Mutating a minibinder against a UPF0102 protein

The target is the UPF0102 protein SAMN05421543_10720 from Alicyclobacillus.

Target sequence: MTRRALGRFGERFAAEYLERALGWRVERKNWRCRWGELDLVARTPSGVLVIVEVRTRRTDGYGAALESVTAGKRARLARLTRRLLADWTGPAPAVVRVDVIGLTVRGRRVVAMEHIRGAIESVCDE

Starting binder sequence: MDIRANVINVTLEQLRRILEFFQGYFDSFRLEGEVRDSDGDIRYVVIRRRPDEDGLRVEIEISR

All structures and binding effects here are computed predictions, and none has been measured.

Round 1 evaluates I8T/Q14E. This binder is predicted to bind far more strongly than the starting design, which has no reliable placement on the target. Thr8, in the binder's first strand, pairs backbone to backbone with target His115, hydrogen-bonds to the backbone of His115 and Arg117, and rests against Ile116. Glu14, in the binder's helix, forms a salt bridge with target Arg117. The new hydroxyl and negative charge both plausibly help anchor the binder, though their shares cannot be separated. This design becomes the parent.

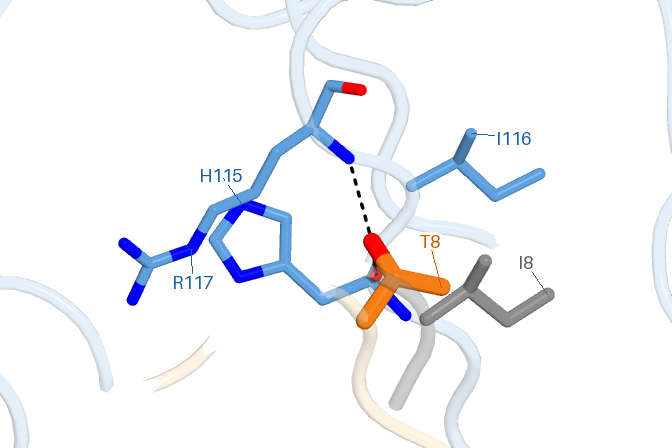
I8T beside target His115, Ile116 and Arg117, with the old side chain gray, the new one orange and target residues blue. The close-ups each come from a single predicted structure, whose polar contacts are dashed; a bond that most other predictions lack is treated as absent in the text.

Round 2 tests R4V/R17Y. Predicted verdict: neutral. Val4 keeps the backbone hydrogen bonds that Arg4 makes to target Val111 and Met113, as strand pairing needs no particular side chain. In the helix, binder Tyr17 only grazes target Ala21, whose backbone the arginine hydrogen-bonds. Binder Val7 gains contact with target His115, perhaps offsetting that. The parent stays.

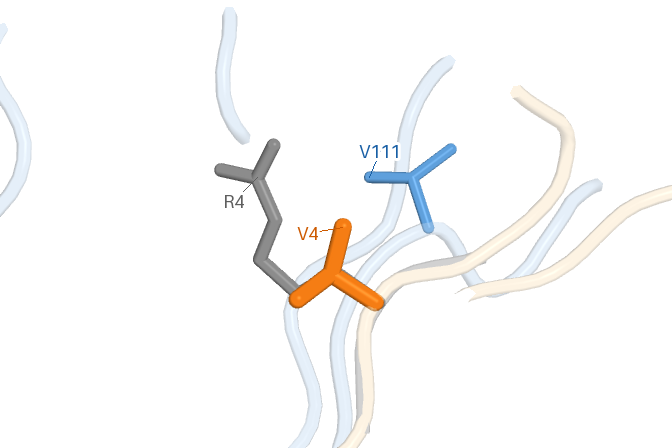
R4V beside target Val111.

Round 3 puts F26K on the binder: predicted binding is flat against the parent. Phe26, in a loop, leans on target Phe13, while Lys26 finds no lasting partner. Binder Tyr25 also loses target Glu16, and binder Phe22 gains Met113. The loop's aromatic contact seems dispensable, but the mutation is not kept.

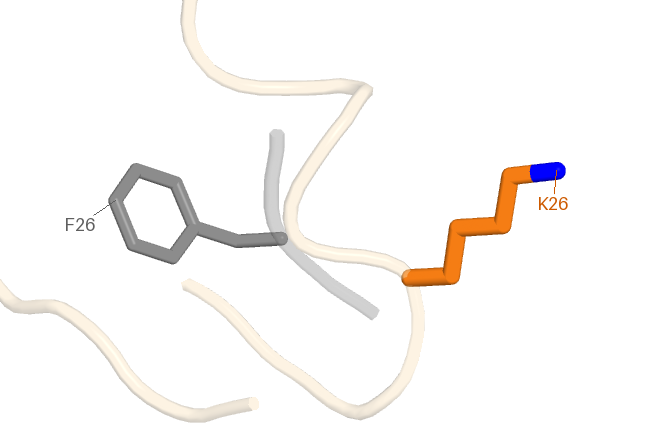
F26K, with the old binder overlaid on the new pose and no target residue near enough to draw.

Were the binder to take on M1Y/Y25N, as in round 4, the predicted result would be essentially no change in binding. Neither residue at position 1 holds on to the target. Asn25 gives up the hydrogen bonds and packing that Tyr25 makes with target Glu16 and Arg20, and binder Ile3 leaves target Val110. These contacts apparently add little. The parent is unchanged.

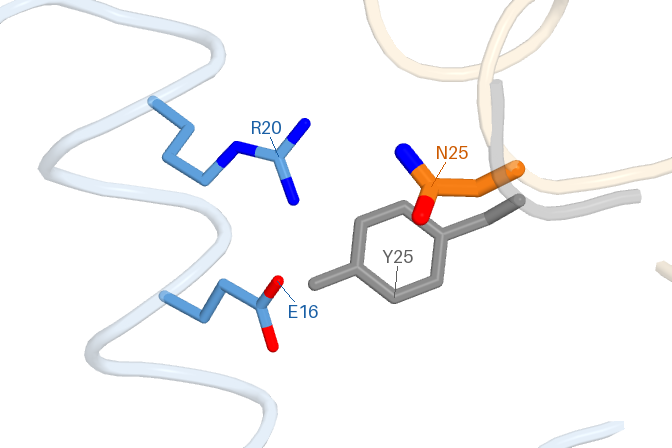
Y25N beside target Glu16 and Arg20.

As I read the prediction for round 5, R4L/V10E/F21R is a large loss for binding. The binder can no longer be placed with confidence. In the parent, Arg4 pairs through its backbone, Val10 just brushes target Arg117, and Phe21 lies across Glu16, Tyr17, Arg20 and Ala21 of the target helix. Replacing that ring with a positive charge near Arg20 is my main suspect, but it is not isolated here. All three mutations are dropped.

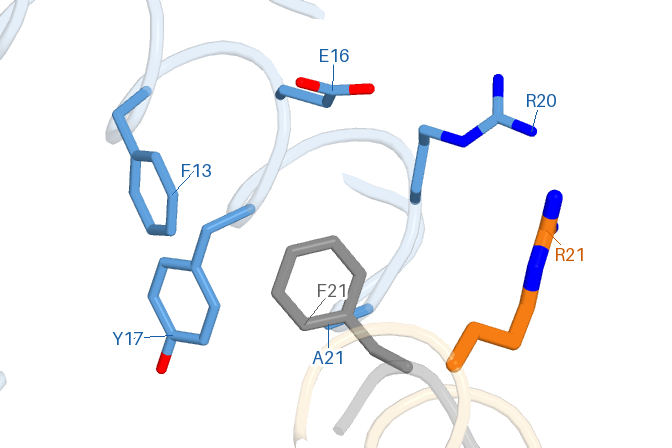
F21R beside target Phe13, Glu16, Tyr17, Arg20 and Ala21.

Round 6 evaluates A5V/N6R. This binder is predicted to bind more strongly than the parent. Arg6 keeps the backbone pairing of Asn6 with target Met113 and His115 and adds contact with Glu114, whose negative charge should suit an arginine. Val5 touches target Met113 less than Ala5 does, while binder Phe22 settles against target Tyr17 and Met113, and binder Tyr25 loses its packing with Glu16. Valine's preference for strands may also help. The pair is carried forward.

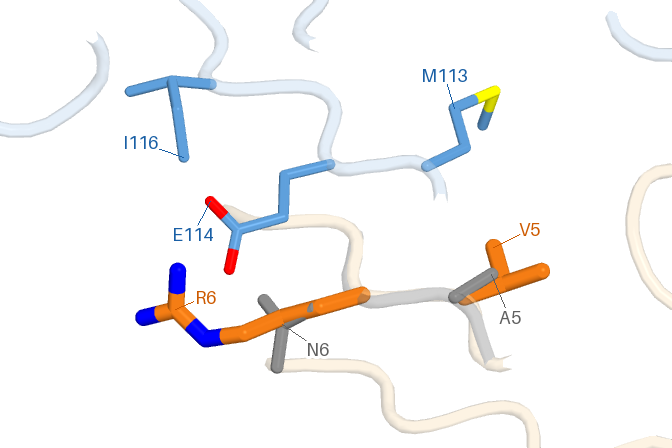
N6R and A5V beside target Met113, Glu114 and Ile116.

Round 7 tests R17N/F21E/Y25F. Predicted verdict: a large loss. Glu21 still reaches target Arg20 and Ala21 but no longer covers Glu16 or Tyr17. Phe25 trades a hydrogen bond to target Glu16 for contact with Arg20, and Asn17 is as marginal as the arginine it replaces. Binder Ile18 and Phe22 lose target Tyr17 and Met113, respectively. Since positions 17 and 25 tolerate earlier changes, I suspect the missing ring at 21. The parent stays.

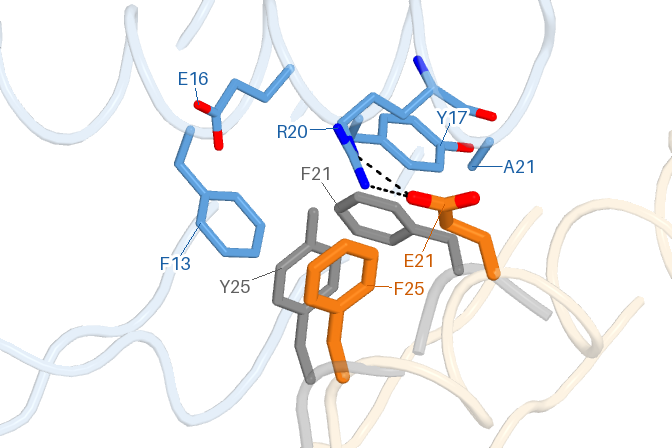
F21E and Y25F beside target Phe13, Glu16, Tyr17, Arg20 and Ala21.

Round 8 puts V7W on the binder: predicted binding is level with the parent. Val7 skims target Tyr17, Met113 and His115, and the much larger Trp7 skims only His115, so the ring apparently finds no pocket. A new backbone hydrogen bond from binder Asn9 to target Arg117 brings no evident benefit. Val7 remains.

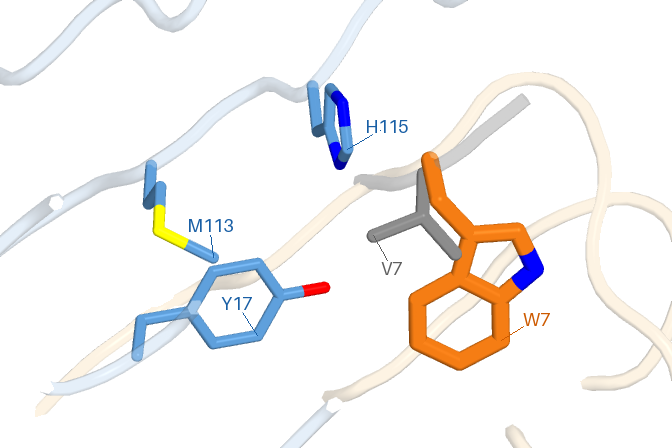
V7W beside target Tyr17, Met113 and His115.

With F21I/Y25R, in round 9, the expected result is a large loss of binding. Of the patch under Phe21, Ile21 retains only target Ala21. Arg25 loses the hydrogen bond to target Glu16 and brings its positive charge close to Arg20, and binder Phe22 comes off target Tyr17 and Met113. Reduced coverage and charge repulsion could both contribute. Neither mutation is kept.

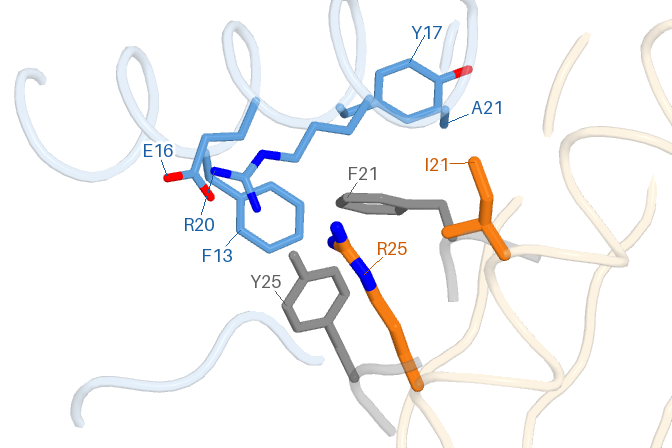
F21I and Y25R beside target Phe13, Glu16, Tyr17, Arg20 and Ala21.

Going by the prediction, M1P in round 10 is a gain for binding. Neither methionine nor proline makes lasting contact with the target from the binder's N-terminus, so the contacts do not explain it. Pro1 joins the parent.

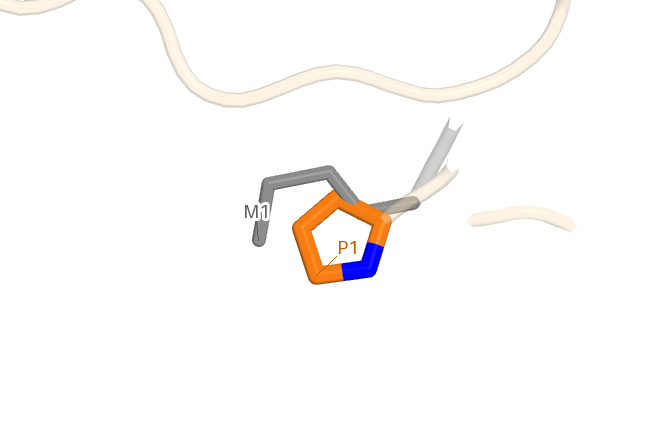
M1P, with no target residue near enough to draw.

Round 11 evaluates R4A/F21K. This binder is predicted to bind far more weakly than the parent. Ala4 preserves the backbone bonds to target Val111 and Met113, whereas Lys21 touches Arg20 and Ala21 but gives up Glu16 and Tyr17. Contacts shift along the binder's strand, with Arg6 leaving target Glu114, and binder Ile18 loses target Tyr17. The intact pairing at position 4 points to the lysine as the likelier cause. Both are discarded.

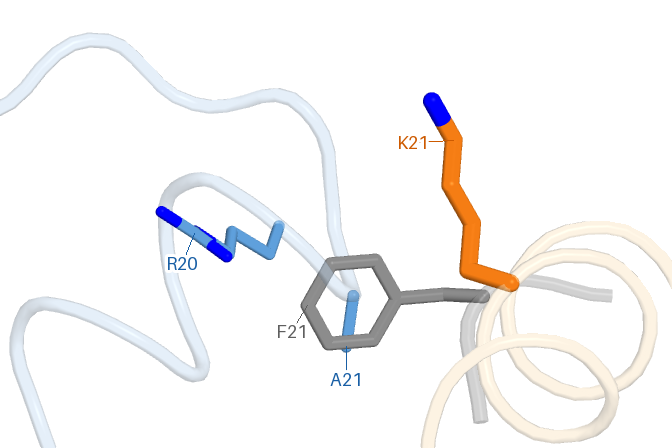
F21K beside target Arg20 and Ala21, with the old binder overlaid on the new pose.

Round 12 tests F21K alone. Predicted verdict: a large loss. Lys21 holds only target Ala21, and binder Phe22 slips off Phe13. Gains along the binder's strand, including Thr8 against target Ile116, do not compensate. This mutation is therefore enough to cause a drop like that of round 11. A flexible, charged chain is probably a poor substitute for a flat ring on this helix face, especially next to target Arg20. Phe21 stays.

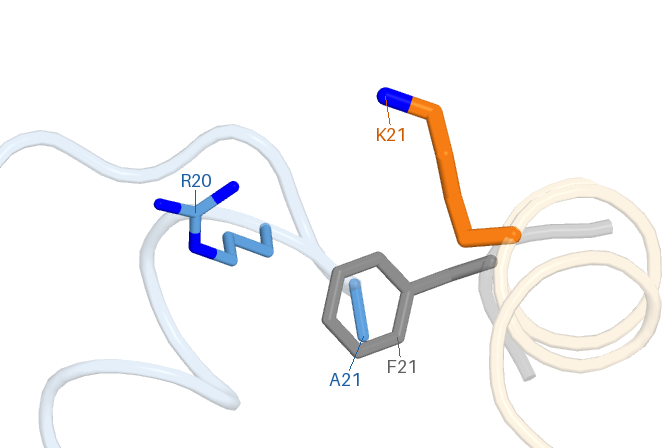
The single mutation F21K beside target Arg20 and Ala21, with the old binder overlaid on the new pose.

Round 13 puts V5L/I18M on the binder: predicted binding is far below the parent's. No trustworthy pose emerges. In the parent, Val5 lightly meets target Met113, and Ile18 sits against Tyr17 and Leu22. Both replacements are hydrophobic but longer and lack beta branching, so shape may matter here, though I cannot tell at which position. The parent is retained.

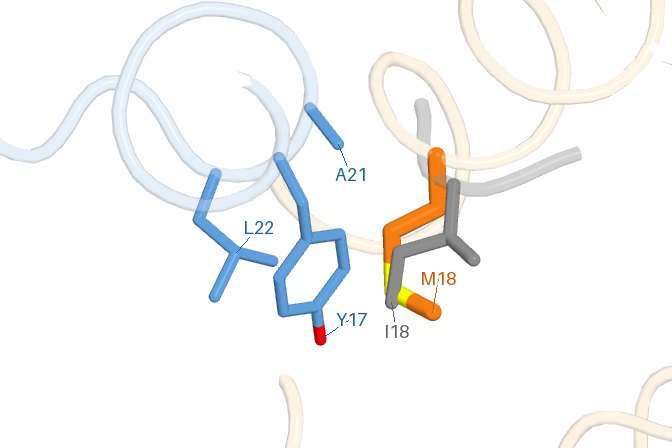
I18M beside target Tyr17, Ala21 and Leu22.

Were the binder to adopt T8M/F21I/F22V, as in round 14, the predicted result would be a large loss of binding. Its placement becomes uncertain. Met8 lacks the hydroxyl that Thr8 offers the target backbone, and smaller aliphatic residues replace both Phe21, which covers the target helix, and Phe22, which touches target Phe13, Tyr17 and Met113. Any of these could be responsible, and none is kept.

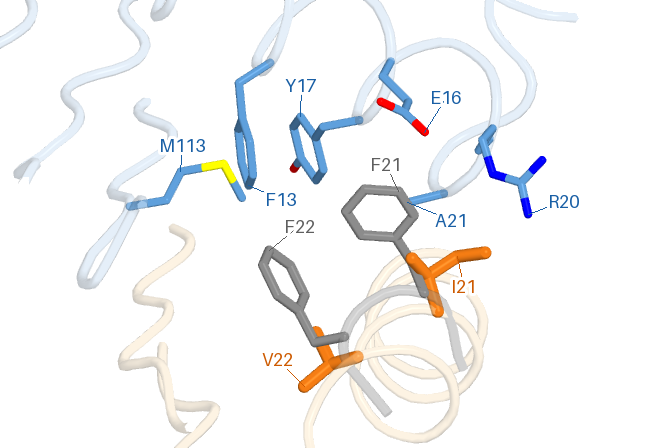
F21I and F22V beside target Phe13, Glu16, Tyr17, Arg20, Ala21 and Met113.

As I read the prediction for round 15, N9D/F21Y/F29L is a gain for binding. Asp9 sits against target Arg117, which Asn9 only brushes, and the opposite charges may favor this. Tyr21 keeps a ring on target Tyr17, Arg20 and Ala21, though it loses Glu16. Position 29, in the second strand, has no lasting target contact either way. Binder Thr8 gains packing with target Ile116 but loses a hydrogen bond to the His115 backbone. The credit belongs to the set, which becomes the parent.

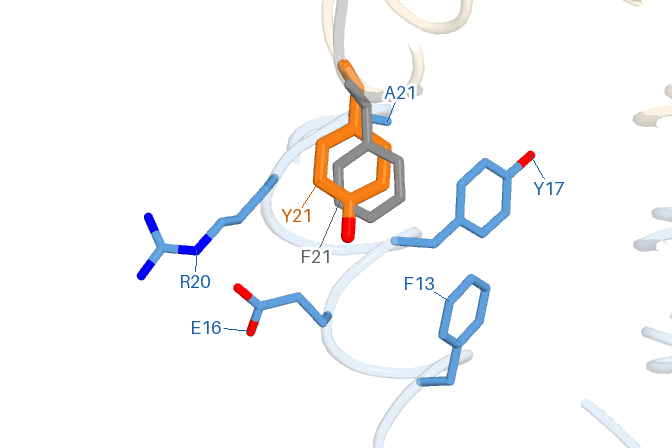
F21Y beside target Phe13, Glu16, Tyr17, Arg20 and Ala21.

Round 16 evaluates T8E/Y21F/R30T. This binder is predicted to bind far more weakly than the parent, and the contacts explain little of it. Glu8 keeps the pairing with target His115 and the contact with Ile116, and even adds a backbone bond to Arg117. Phe21 regains target Glu16, and position 30 stays off the interface. Binder Asp9 does lose target Arg117. Since Phe21 serves earlier parents well, I suspect Glu8, a second negative charge beside Asp9, or an effect of Thr30 on the fold. The parent stays.

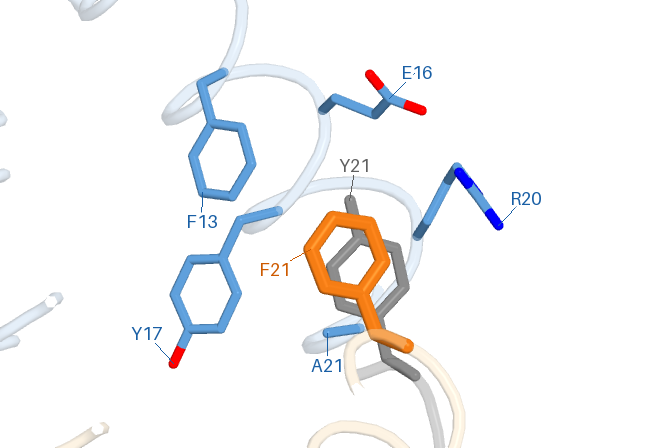
Y21F beside target Phe13, Glu16, Tyr17, Arg20 and Ala21.

Round 17 tests D2G. Predicted verdict: neutral. Asp2, at the start of the binder's first strand, grazes target Val110 and Val111, and Gly2 grazes those and Arg109. The acidic side chain seems to contribute little. The mutation is not carried forward.

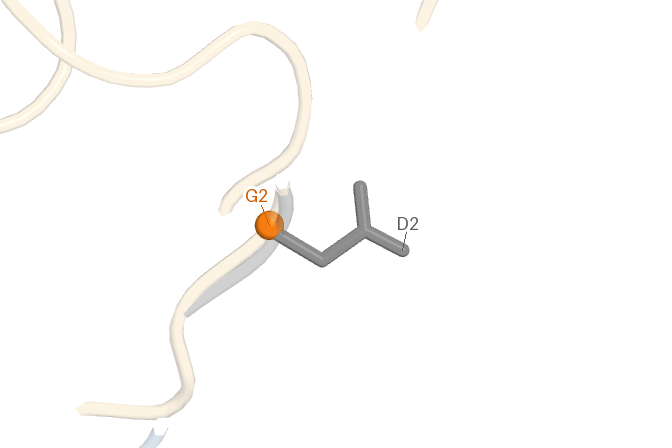
D2G, with no target residue near enough to draw.

Round 18 puts V5Y/R6Q on the binder: predicted binding is down sharply against the parent. The complex has no dependable arrangement. In the parent, Val5 lies by target Met113 and Arg6 pairs with the backbone of Met113 and His115. Glutamine could make the same backbone bonds, as asparagine does earlier, so crowding by Tyr5 seems likelier. That fits round 13, although neither round isolates position 5. Both mutations are dropped.

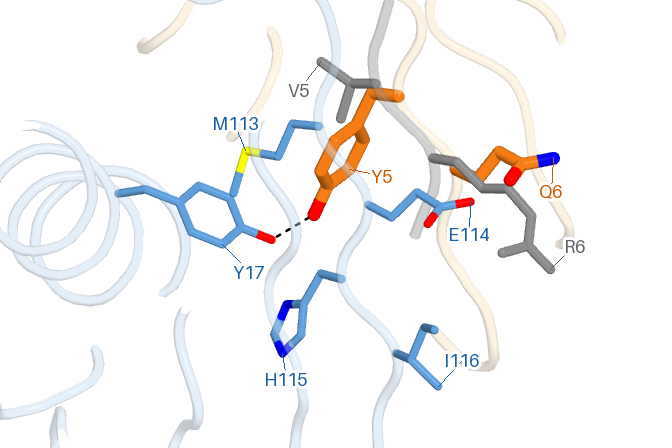
R6Q and V5Y beside target Tyr17, Met113, Glu114, His115 and Ile116.

With E20D, in round 19, the expected result is no appreciable change in binding. This helix position has no lasting target contact with either acid. Binder Tyr25 picks up a hydrogen bond to target Arg20, again with little apparent effect. The parent stays.

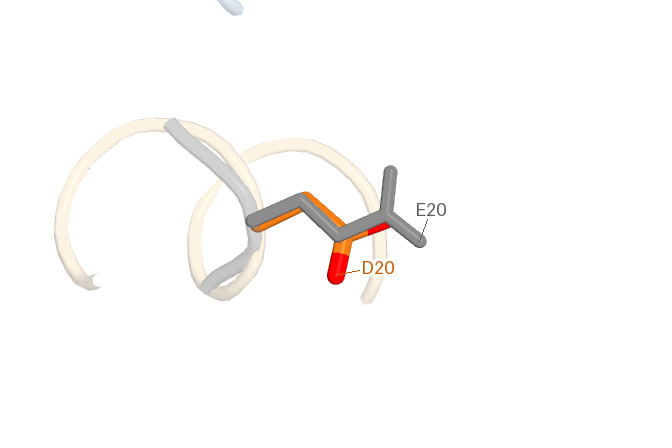
E20D, with no target residue near enough to draw.

The best design overall is the one from round 15, which carries M1P/A5V/N6R/I8T/N9D/Q14E/F21Y/F29L. It has a confidently modelled interface and is predicted to bind far better than the start.

Final binder sequence: PDIRVRVTDVTLEELRRILEYFQGYFDSLRLEGEVRDSDGDIRYVVIRRRPDEDGLRVEIEISR

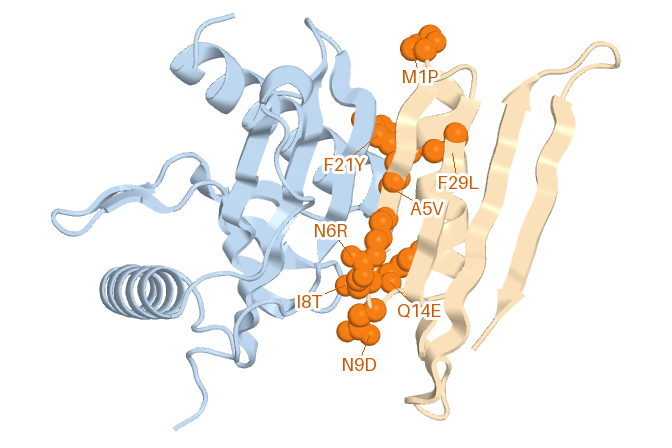
The whole final complex, with the target pale blue, the binder pale orange and side chains that differ from the start as orange spheres.

The predictions favor a binder that holds a strand and a helix of this target together. Binder positions 4, 6 and 8 pair with the backbone of target Val111, Met113 and His115, while binder Ile3 rests on Val111. The side chain can vary at position 4. The favored designs have a small residue at 5, arginine at 6 and threonine at 8, which hydrogen-bonds to the backbone of target Arg117. That arginine appears to welcome acidic partners, with binder Glu14 forming a salt bridge and Asp9 alongside.

Against the target helix, the clearest predicted preference is an aromatic ring at binder position 21, phenylalanine or tyrosine, covering target Tyr17, Arg20 and Ala21. Binder Ile18 adds a branched hydrophobe against target Tyr17 and Leu22, and binder Phe22 bridges target Phe13, Tyr17 and Met113. Binder Arg17 hydrogen-bonds to the backbone of target Ala21 but seems replaceable, as do the side chains at binder positions 2, 7, 20, 25 and 26.

The predictions argue against charged or aliphatic residues at binder position 21, with lysine the one case shown in isolation. More tentatively, because these changes come only in combination, they disfavor residues larger than valine at 5, replacing Thr8, Ile18 or Phe22, and placing a positive charge near target Arg20.